Q: What chemical problem does this site pose for a binder?

A: The target, an archaeal RraA family protein, offers strands and loops where hydrophobic side chains lie among acidic and basic ones. A binder has to cover the greasy patches while finding partners for the charges nearby. All structures and outcomes here are computed, not measured, with each effect judged by comparing predicted interfaces.

Q: The target's sequence is: MLAGVLRLKGKSSVSVYCERLRSIFSTNISDAMDRLNIRGNVMSPDIKPVISGMKVCGEAFTVRATRAIKGETLEEYVYFLKHLEKLSTGTVLVIDGKECYDVALWGELTTNWAISKGLGGVVIDGRVRDTPRMASLKFPVFARGSVPTDAVGRVGFTDINKPILCGNVIVKPGDIIFGDMDGVVVIPKSDVKKIIDLAEEIRSLEDKVRERLRTGDSLLTLVREFGVL

The starting design, a 76-residue minibinder and our first working design, is: MITVADTEEVMRSSEEHFARKTRLFLRNGAGDPEAEANFARIARAYPGDARTLAAIRRQAQRDEARQRRIDRGEPP

This is the structural model for those sequences.
């Protein structure tokens, strides 16, 4: 489910982390971050999966989308496309599109391209199009909804693979992006192991509490015993 | 790990980006309705405070005025 299948010879540490996260929820990651006093890593709740139930996980490649001003060249767009051709399998594109909410930054053809390259997904602080056609493609696209207007001739790309603000969160190249129905979390690369270790512990405790509740134990008893809900 | 340095880098790059777009707008776009609309979108997306945004605009205005004087062969 996550990002399609990573079929690399010799797995990267990112692909191993994303395999571990398959049974984990954004809420578990957020709770782990809270316990570690790591704040400000949950994107705006307006950024949601275009296809319900999709998850995204992978290493961030970041970019800013911007509006052209009269007389400005669009060579930045071609330069951006050249960078996209070199992306590693499993990469998640992270696009700051705050200047461009009136145009679609992603669609069916770019989705087909991304699938052919084995990308892990795309997270856009902005809008997309072709949502009926994208629904059958099973590629993770997270966005602020849709508009039909094409980006070509209207938008350039800059700050390619540099720290950006996306969904009100600082995202650095190489951060681990995780998203589900509840939202998108950004796992700082420097903290990834300890966050995942703790998120797995939280998930395991939740499973135990859920089973005890299913068999009739009181909520108060379980909170006292496990310290979680 | 996100550091103070990471935050400063994002904010500086946003300021540089906004300053560049402002100079382009003053040079080529002022009075053109499409350029006005696009510049408004760029300005609304700026992550810093309104005083910093205004200061960047004023500096860009001074820089363009100086450049126009130079282009006309006048003292800067």
């Amino acid at each position: 489910m996550l990002a399609g299948v990573l079929r690399l010879k010799g797995k990267s540490s990112v692909s191993v982390y994303c395999e571990r996260l398959r049974s984990i929820f954004s809420t578990n990651i957020s709770d782990a971050m809270d316990r570690l006093n790591i704040r400000g890593n949950v994107m705006s709740p307006d950024i949601k999966p275009v296809i319900s139930g999709m998850k995204v996980c992978g290493e961030a490649f970041t970019v800013r989308a911007t509006r052209a001003i009269k007389g400005e060249t669009l060579e930045e767009y071609v330069y951006f496309l050249k960078h996209l051709e070199k992306l590693s399998t499993g990469t998640v594109l992270v696009i700051d599109g705050k200047e461009c909410y009136d145009v679609a930054l992603w669609g069916e053809l770019t989705t087909n391209w991304a699938i052919s390259k084995g990308l892990g997904g795309v997270v856009i602080d902005g809008r997309v199009r072709d949502t009926p056609r994208m629904a059958s493609l099973k590629f993770p696209v997270f966005a602020r909804g849709s508009v039909p207007t094409d980006a070509v001739g209207r938008v350039g790309f800059t700050d390619i693979n540099k720290p950006i603000l996306c969904g009100n969160v600082i995202v650095k190249p190489g951060d681990i992006i995780f998203g589900d129905m509840d939202g998108v979390v950004v796992i700082p690369k420097s903290d990834v192991k300890k966050i995942i270790d703790l998120a797995e512990e939280i998930r395991s405790l939740e499973d135990k509490v859920r089973e005890r509740l299913r068999t009739g134990d009181s909520l108060l008893t379980l909170v006292r015993e496990f310290g979680v809900l | 790990m996100i550091t103070v340095a990471d935050t400063e880098e994002v904010m500086r790059s946003s300021e540089e980006h906004f300053a560049r777009k402002t100079r382009l707008f003053l040079r080529n776009g002022a009075g053109d309705p499409e350029a006005e609309a696009n510049f408004a979108r760029i300005a609304r997306a700026y992550p810093g405070d309104a005083r910093t945004l205004a200061a960047i605009r004023r500096q860009a205005q001074r820089d363009e005025a100086r450049q126009r004087r130079i282009d006309r062969g006048e003292p800067p």

The first trial puts glutamate in place of Asp6 and phenylalanine in place of Glu9 in the binder's first helix. What happens?

A: Computed binding stays about level. Glu6 keeps the salt bridge that aspartate made with the target's Lys172, and Phe9 rests against the target's Pro163, as glutamate did. The binder's Met1 loses a backbone hydrogen bond to Lys172. Neither substitution is kept.

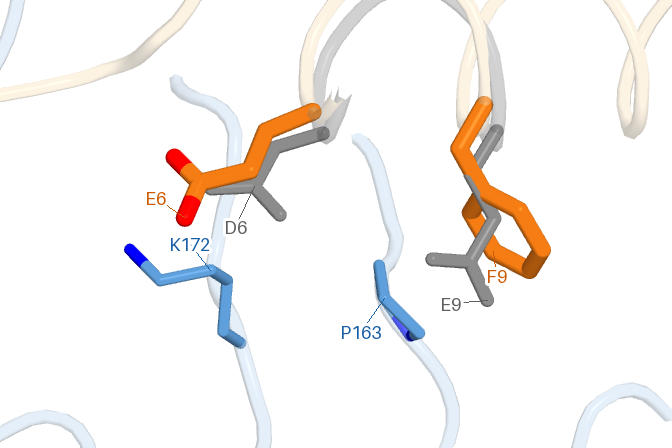
Glu6 and Phe9 near the target's Pro163 and Lys172, with old side chains gray, new ones orange and target residues blue. Throughout, dashed lines are the polar contacts of just the one model drawn; the discussion ignores those that don't recur across predictions.

Q: What about glutamate in place of Leu24 and phenylalanine in place of Asn28, further along that helix?

A: The pair is computed to be strongly unfavorable, and the model cannot place the binder reliably. Leu24 lay against the target's Ile69 and Glu72, while Asn28 hydrogen-bonded to the backbone of its Lys70. Phenylalanine's side chain cannot make that bond, though either substitution could be responsible.

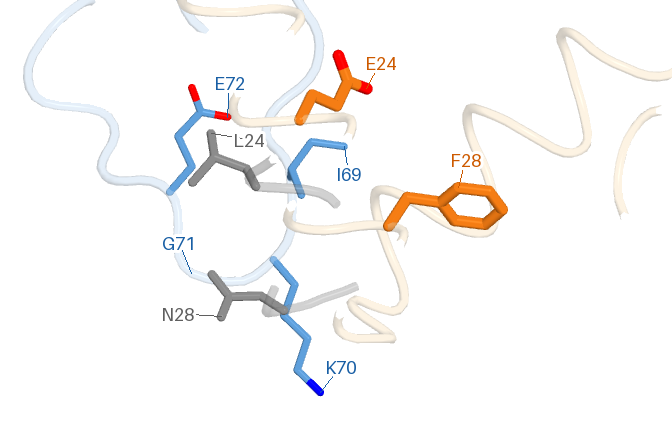
Glu24 and Phe28, overlaid on the earlier pose, near the target's Ile69, Lys70 and Glu72.

Q: And aspartate in place of Glu9, with aspartate in place of Asn38 in the second helix?

A: Computed binding goes far down, leaving no dependable pose. Glu9 touched the target's Pro163, and Asn38 hydrogen-bonded to the target's Arg67 and Ala68 backbone. Aspartate is shorter than glutamate and less suited to a helix, which may matter at position 9, but this trial cannot separate the two changes.

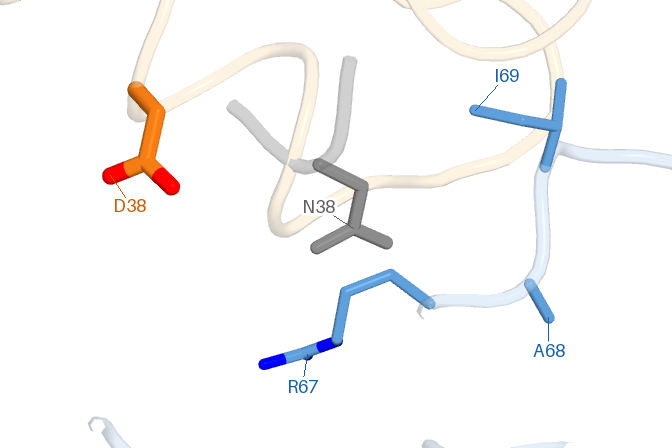
Asp38, overlaid on the earlier pose, near the target's Arg67, Ala68 and Ile69.

Q: How does the binder fare with lysine in place of Ser14 and proline in place of Lys21?

A: It is much less likely to bind, by the model, and its position becomes uncertain. Ser14 only grazed the target's Arg64, but Lys21 hydrogen-bonded to the target's Thr66 and Arg67 backbone and formed a salt bridge with its Glu72. Proline offers none of this and tends to break helices, making it the likelier cause.

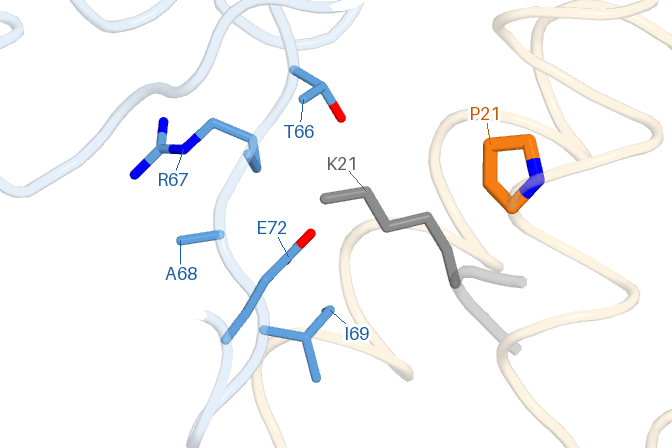
Pro21, overlaid on the earlier pose, near the target's Thr66, Arg67 and Glu72.

Q: Next comes serine in place of Val10 and aspartate in place of Arg41, one in each helix.

A: These are computed to be very unfavorable, with no trustworthy complex. Val10 sat in a hydrophobic patch formed by the target's Pro163, Ile164 and Ile170, which small, polar serine would cover poorly. Arg41, though close to the target's like-charged Arg67, made a salt bridge with its Asp102, which aspartate would repel. Either loss could matter.

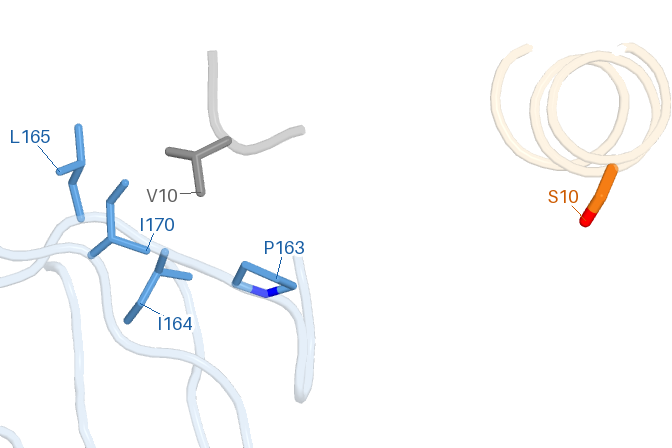
Ser10, overlaid on the earlier pose, near the target's Pro163, Ile164 and Ile170.

Q: What follows from isoleucine in place of Phe25 and lysine in place of Ile42?

A: Computed binding drops sharply. Position 25 brushes the target's Ile69 before and after. Ile42 nestled against the target's Arg67, Ile69 and Glu99, whereas lysine only skims Glu99. The binder's Asn38 also loses its hydrogen bond to Arg67. A positive charge may be unwelcome so near that arginine.

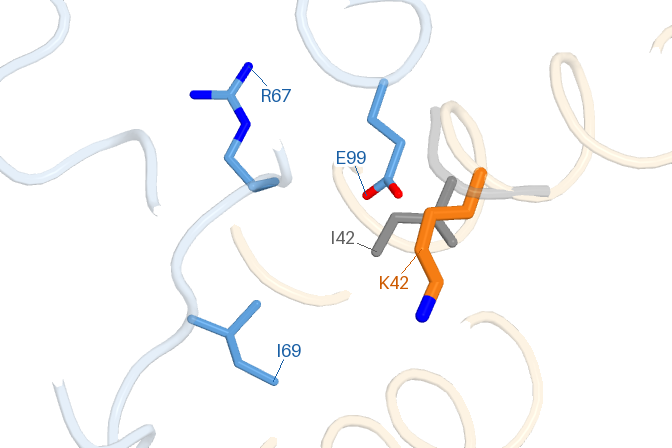
Lys42 with the target's Arg67, Ile69 and Glu99.

Q: Suppose the first helix takes arginine in place of His17 and histidine in place of Arg20.

A: By the model, that design is far less likely to bind, and it finds no settled position. His17 lay against the target's Arg64 and Thr66 and hydrogen-bonded to its Thr66 and Glu99. Arg20 formed salt bridges with the target's Glu72 and Glu76. Plausibly, arginine clashes electrostatically with Arg64, while histidine is too short and too weakly charged to serve the glutamates.

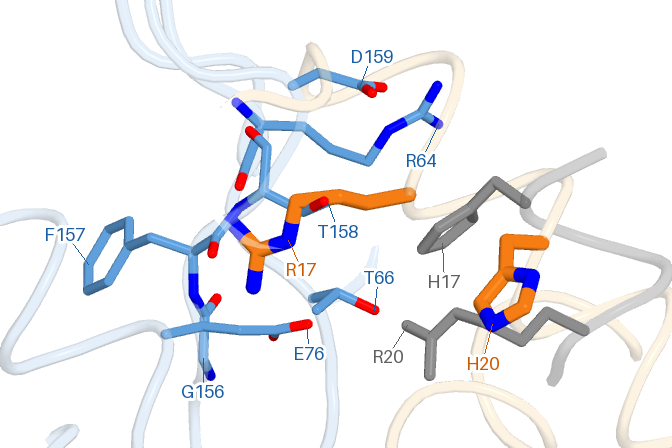
Arg17 and His20, overlaid on the earlier pose, near the target's Arg64, Thr66 and Glu76.

Q: What of histidine in place of Ser13, in the first helix, and alanine in place of Ile42?

A: Computed binding is essentially unchanged, so the working design stands. His13, like serine, makes only glancing contact around the target's Arg64. Ala42 gives up isoleucine's packing and just reaches the target's Glu99, which the binder's Arg41 now also touches. Since alanine is tolerated here, lost packing alone seems not to explain the lysine variant.

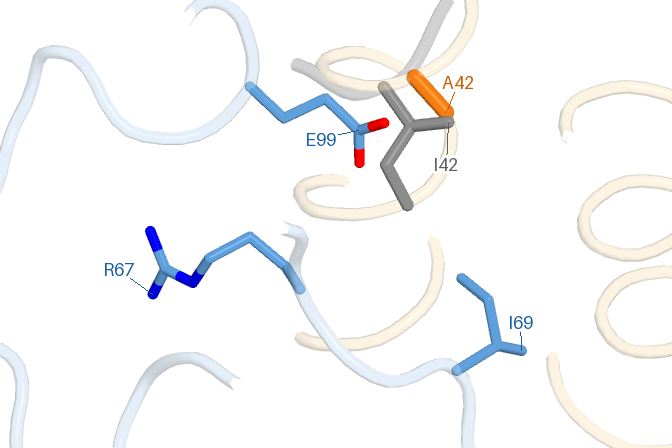
Ala42 with the target's Arg67, Ile69 and Glu99.

Q: And methionine in place of Asp32, in the loop between the helices, with glycine in place of Ala35 just beyond?

A: Together they are computed to be heavily unfavorable, and the pose is unreliable. Both original residues only lightly touched the target around Lys70, so the contacts explain little. Removing an acid near that lysine could hurt, as could loosening the second helix with glycine.

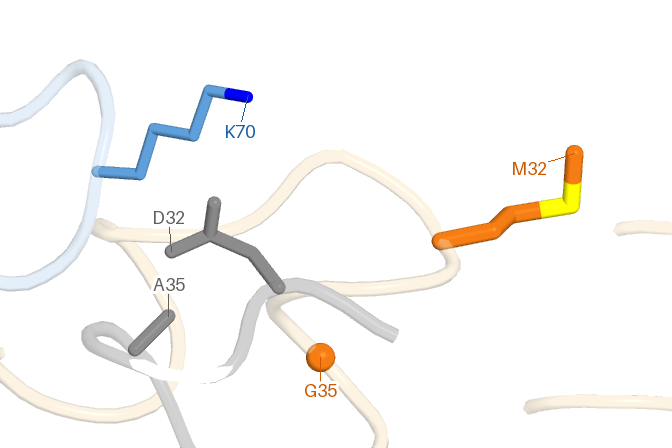
Met32 and Gly35, overlaid on the earlier pose, near the target's Lys70.

Q: What does the model make of leucine in place of Val10 and tyrosine in place of Asn28?

A: Computed binding falls steeply, with no convincing placement. Leucine is hydrophobic but may fit the target's Pro163 and Ile170 patch less well than valine. Tyrosine, like phenylalanine earlier, puts a bulky ring where asparagine bonded to the target's Lys70 backbone. Both positions may have little room to spare.

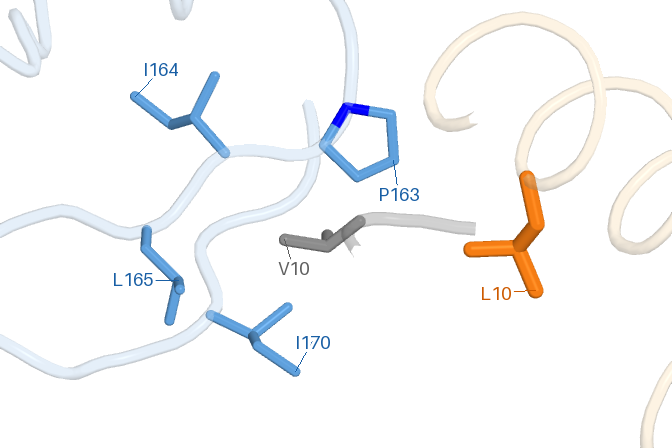
Leu10, overlaid on the earlier pose, near the target's Pro163, Ile164 and Ile170.

Q: Now take aspartate in place of Glu9 and arginine in place of Leu24.

A: This variant is much less likely to bind, by the model, which cannot settle on a complex. Arginine brings a long, charged chain where leucine covered the target's Ile69. But Asp9, beside the target's Pro163, has now appeared in both this and an earlier steep decline, so arginine cannot be singled out.

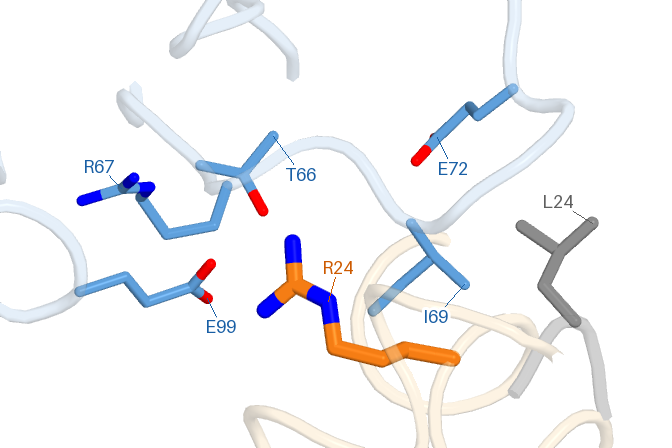
Arg24, overlaid on the earlier pose, near the target's Arg67, Ile69 and Glu72.

Q: In the second helix, how about leucine in place of Phe39 and arginine in place of Ile42?

A: The combination is computed to be strongly unfavorable, and the binder's placement is again in doubt. Phe39 had only a faint contact with the target's Ile69. Arg42 would put a positive charge beside the target's Arg67, as lysine did. That suggests repulsion, although Leu39 may contribute.

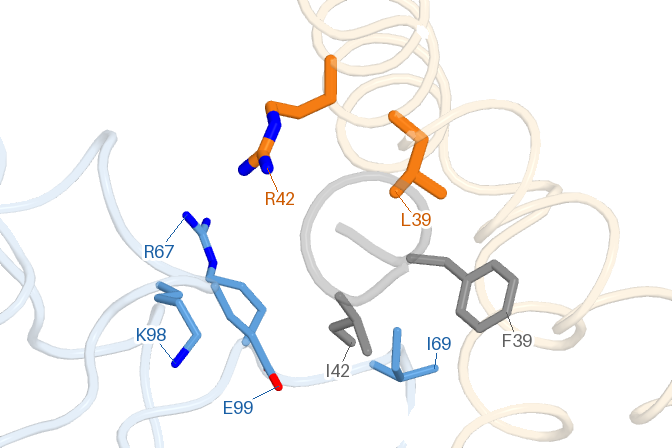
Arg42 and Leu39, overlaid on the earlier pose, near the target's Arg67, Ile69, Lys98 and Glu99.

Q: What happens with glutamate in place of Leu24 and valine in place of Ala43?

A: Computed binding goes up, and this becomes the working design. Glu24 still lies against the target's Ile69 but leaves its Glu72. The binder's Lys21 and Phe25 now also press on Ile69, although Lys21 loses its bonds to the target's Thr66 and Glu72. Position 43, in the second helix, has no lasting target contact either way.

Closer packing around Ile69 may explain the gain, but neither substitution can claim it alone. The result also points to Phe28 as the likelier trouble in the earlier Glu24 pair.

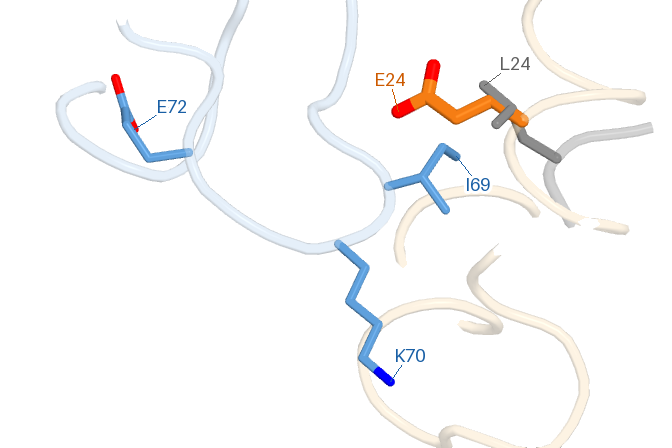
Glu24 with the target's Ile69, Lys70 and Glu72.

Q: From that design, what about phenylalanine in place of Glu9 and arginine in place of Ala65?

A: The change is computed to be unfavorable and is set aside. Phe9 keeps the contact with the target's Pro163 and adds its Lys162, while position 65, in the second helix, stays clear of the target. The binder's Ser13 gains a hydrogen bond to the target's Asp159, but its His17 loses one to the target's Thr66. Phe9 was tolerated earlier, and these contacts do not clearly explain the decline.

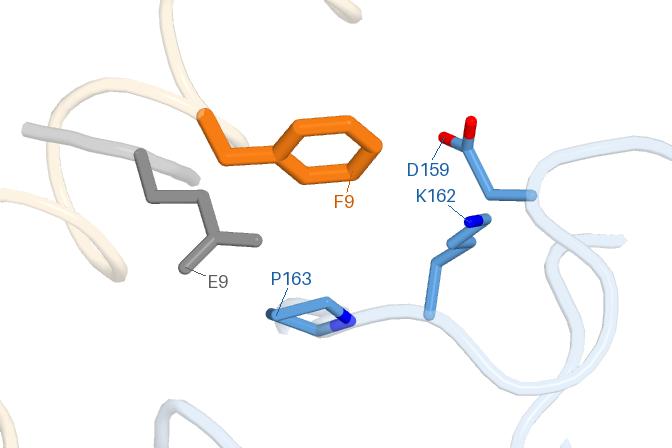
Phe9 with the target's Asp159, Lys162 and Pro163.

Q: And aspartate in place of Asn38 with glutamate in place of Pro47?

A: The binder is more likely to bind, by the model, and both substitutions are carried forward. Asp38 trades asparagine's hydrogen bonds to the target's Arg67 and the backbone of its Ala68 and Ile69 for a salt bridge and packing with Arg67. The binder's Glu24 gains a hydrogen bond to the Ile69 backbone. Position 47, in the second helix, has no steady target contact before or after.

Charge pairing is a plausible reason, though removing proline could also steady the helix. Asp38 fared poorly alongside Asp9, which casts further suspicion on that partner.

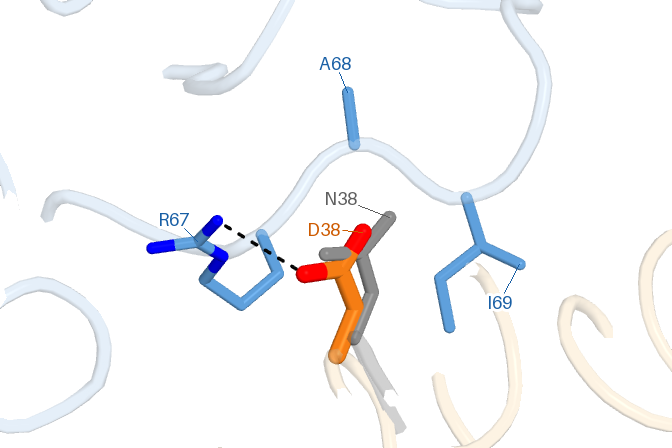
Asp38 with the target's Arg67, Ala68 and Ile69.

Q: Which design comes out best overall?

A: The one carrying Glu24, Asp38, Val43 and Glu47. Its predicted binding is far better than the start's, and its interface is modelled with confidence. Its sequence is: MITVADTEEVMRSSEEHFARKTREFLRNGAGDPEAEADFARIVRAYEGDARTLAAIRRQAQRDEARQRRIDRGEPP

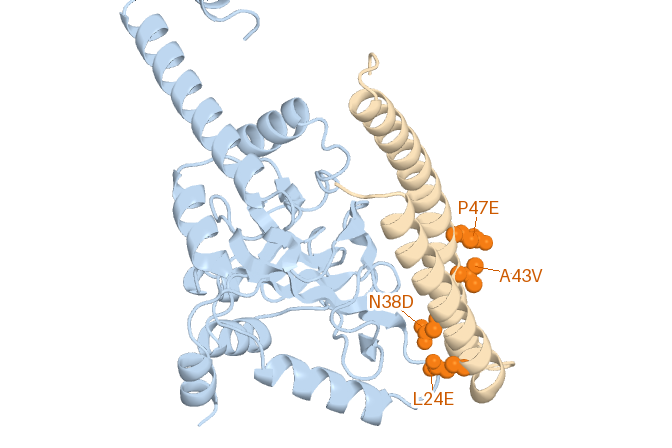
The final complex, with the target pale blue, the binder pale orange and side chains that differ from the start as orange spheres.

Q: So what does this target want from a binder?

A: The predictions favor hydrophobic cover in two places. The binder's Ile2, Val10, Leu53 and Ile56 gather around the target's Ile170, while its Phe25, Phe39 and Ile42 surround the target's Ile69. They also favor well-placed charges: the binder's Asp6, Asp32, Asp38 and Arg41 pair with the target's Lys172, Lys70, Arg67 and Asp102, respectively. The binder's His17 supplies hydrogen bonds to the target's Thr66 and Glu99, and its Lys21, Glu24 and Asn28 bond to the target's backbone at Arg67 and Ile69.

In the binder, the predictions argue against positive charge at 42, aromatic rings at 28, aspartate at 9, serine or leucine at 10, and proline at 21. Every substitution came paired with another, so these preferences remain inferences.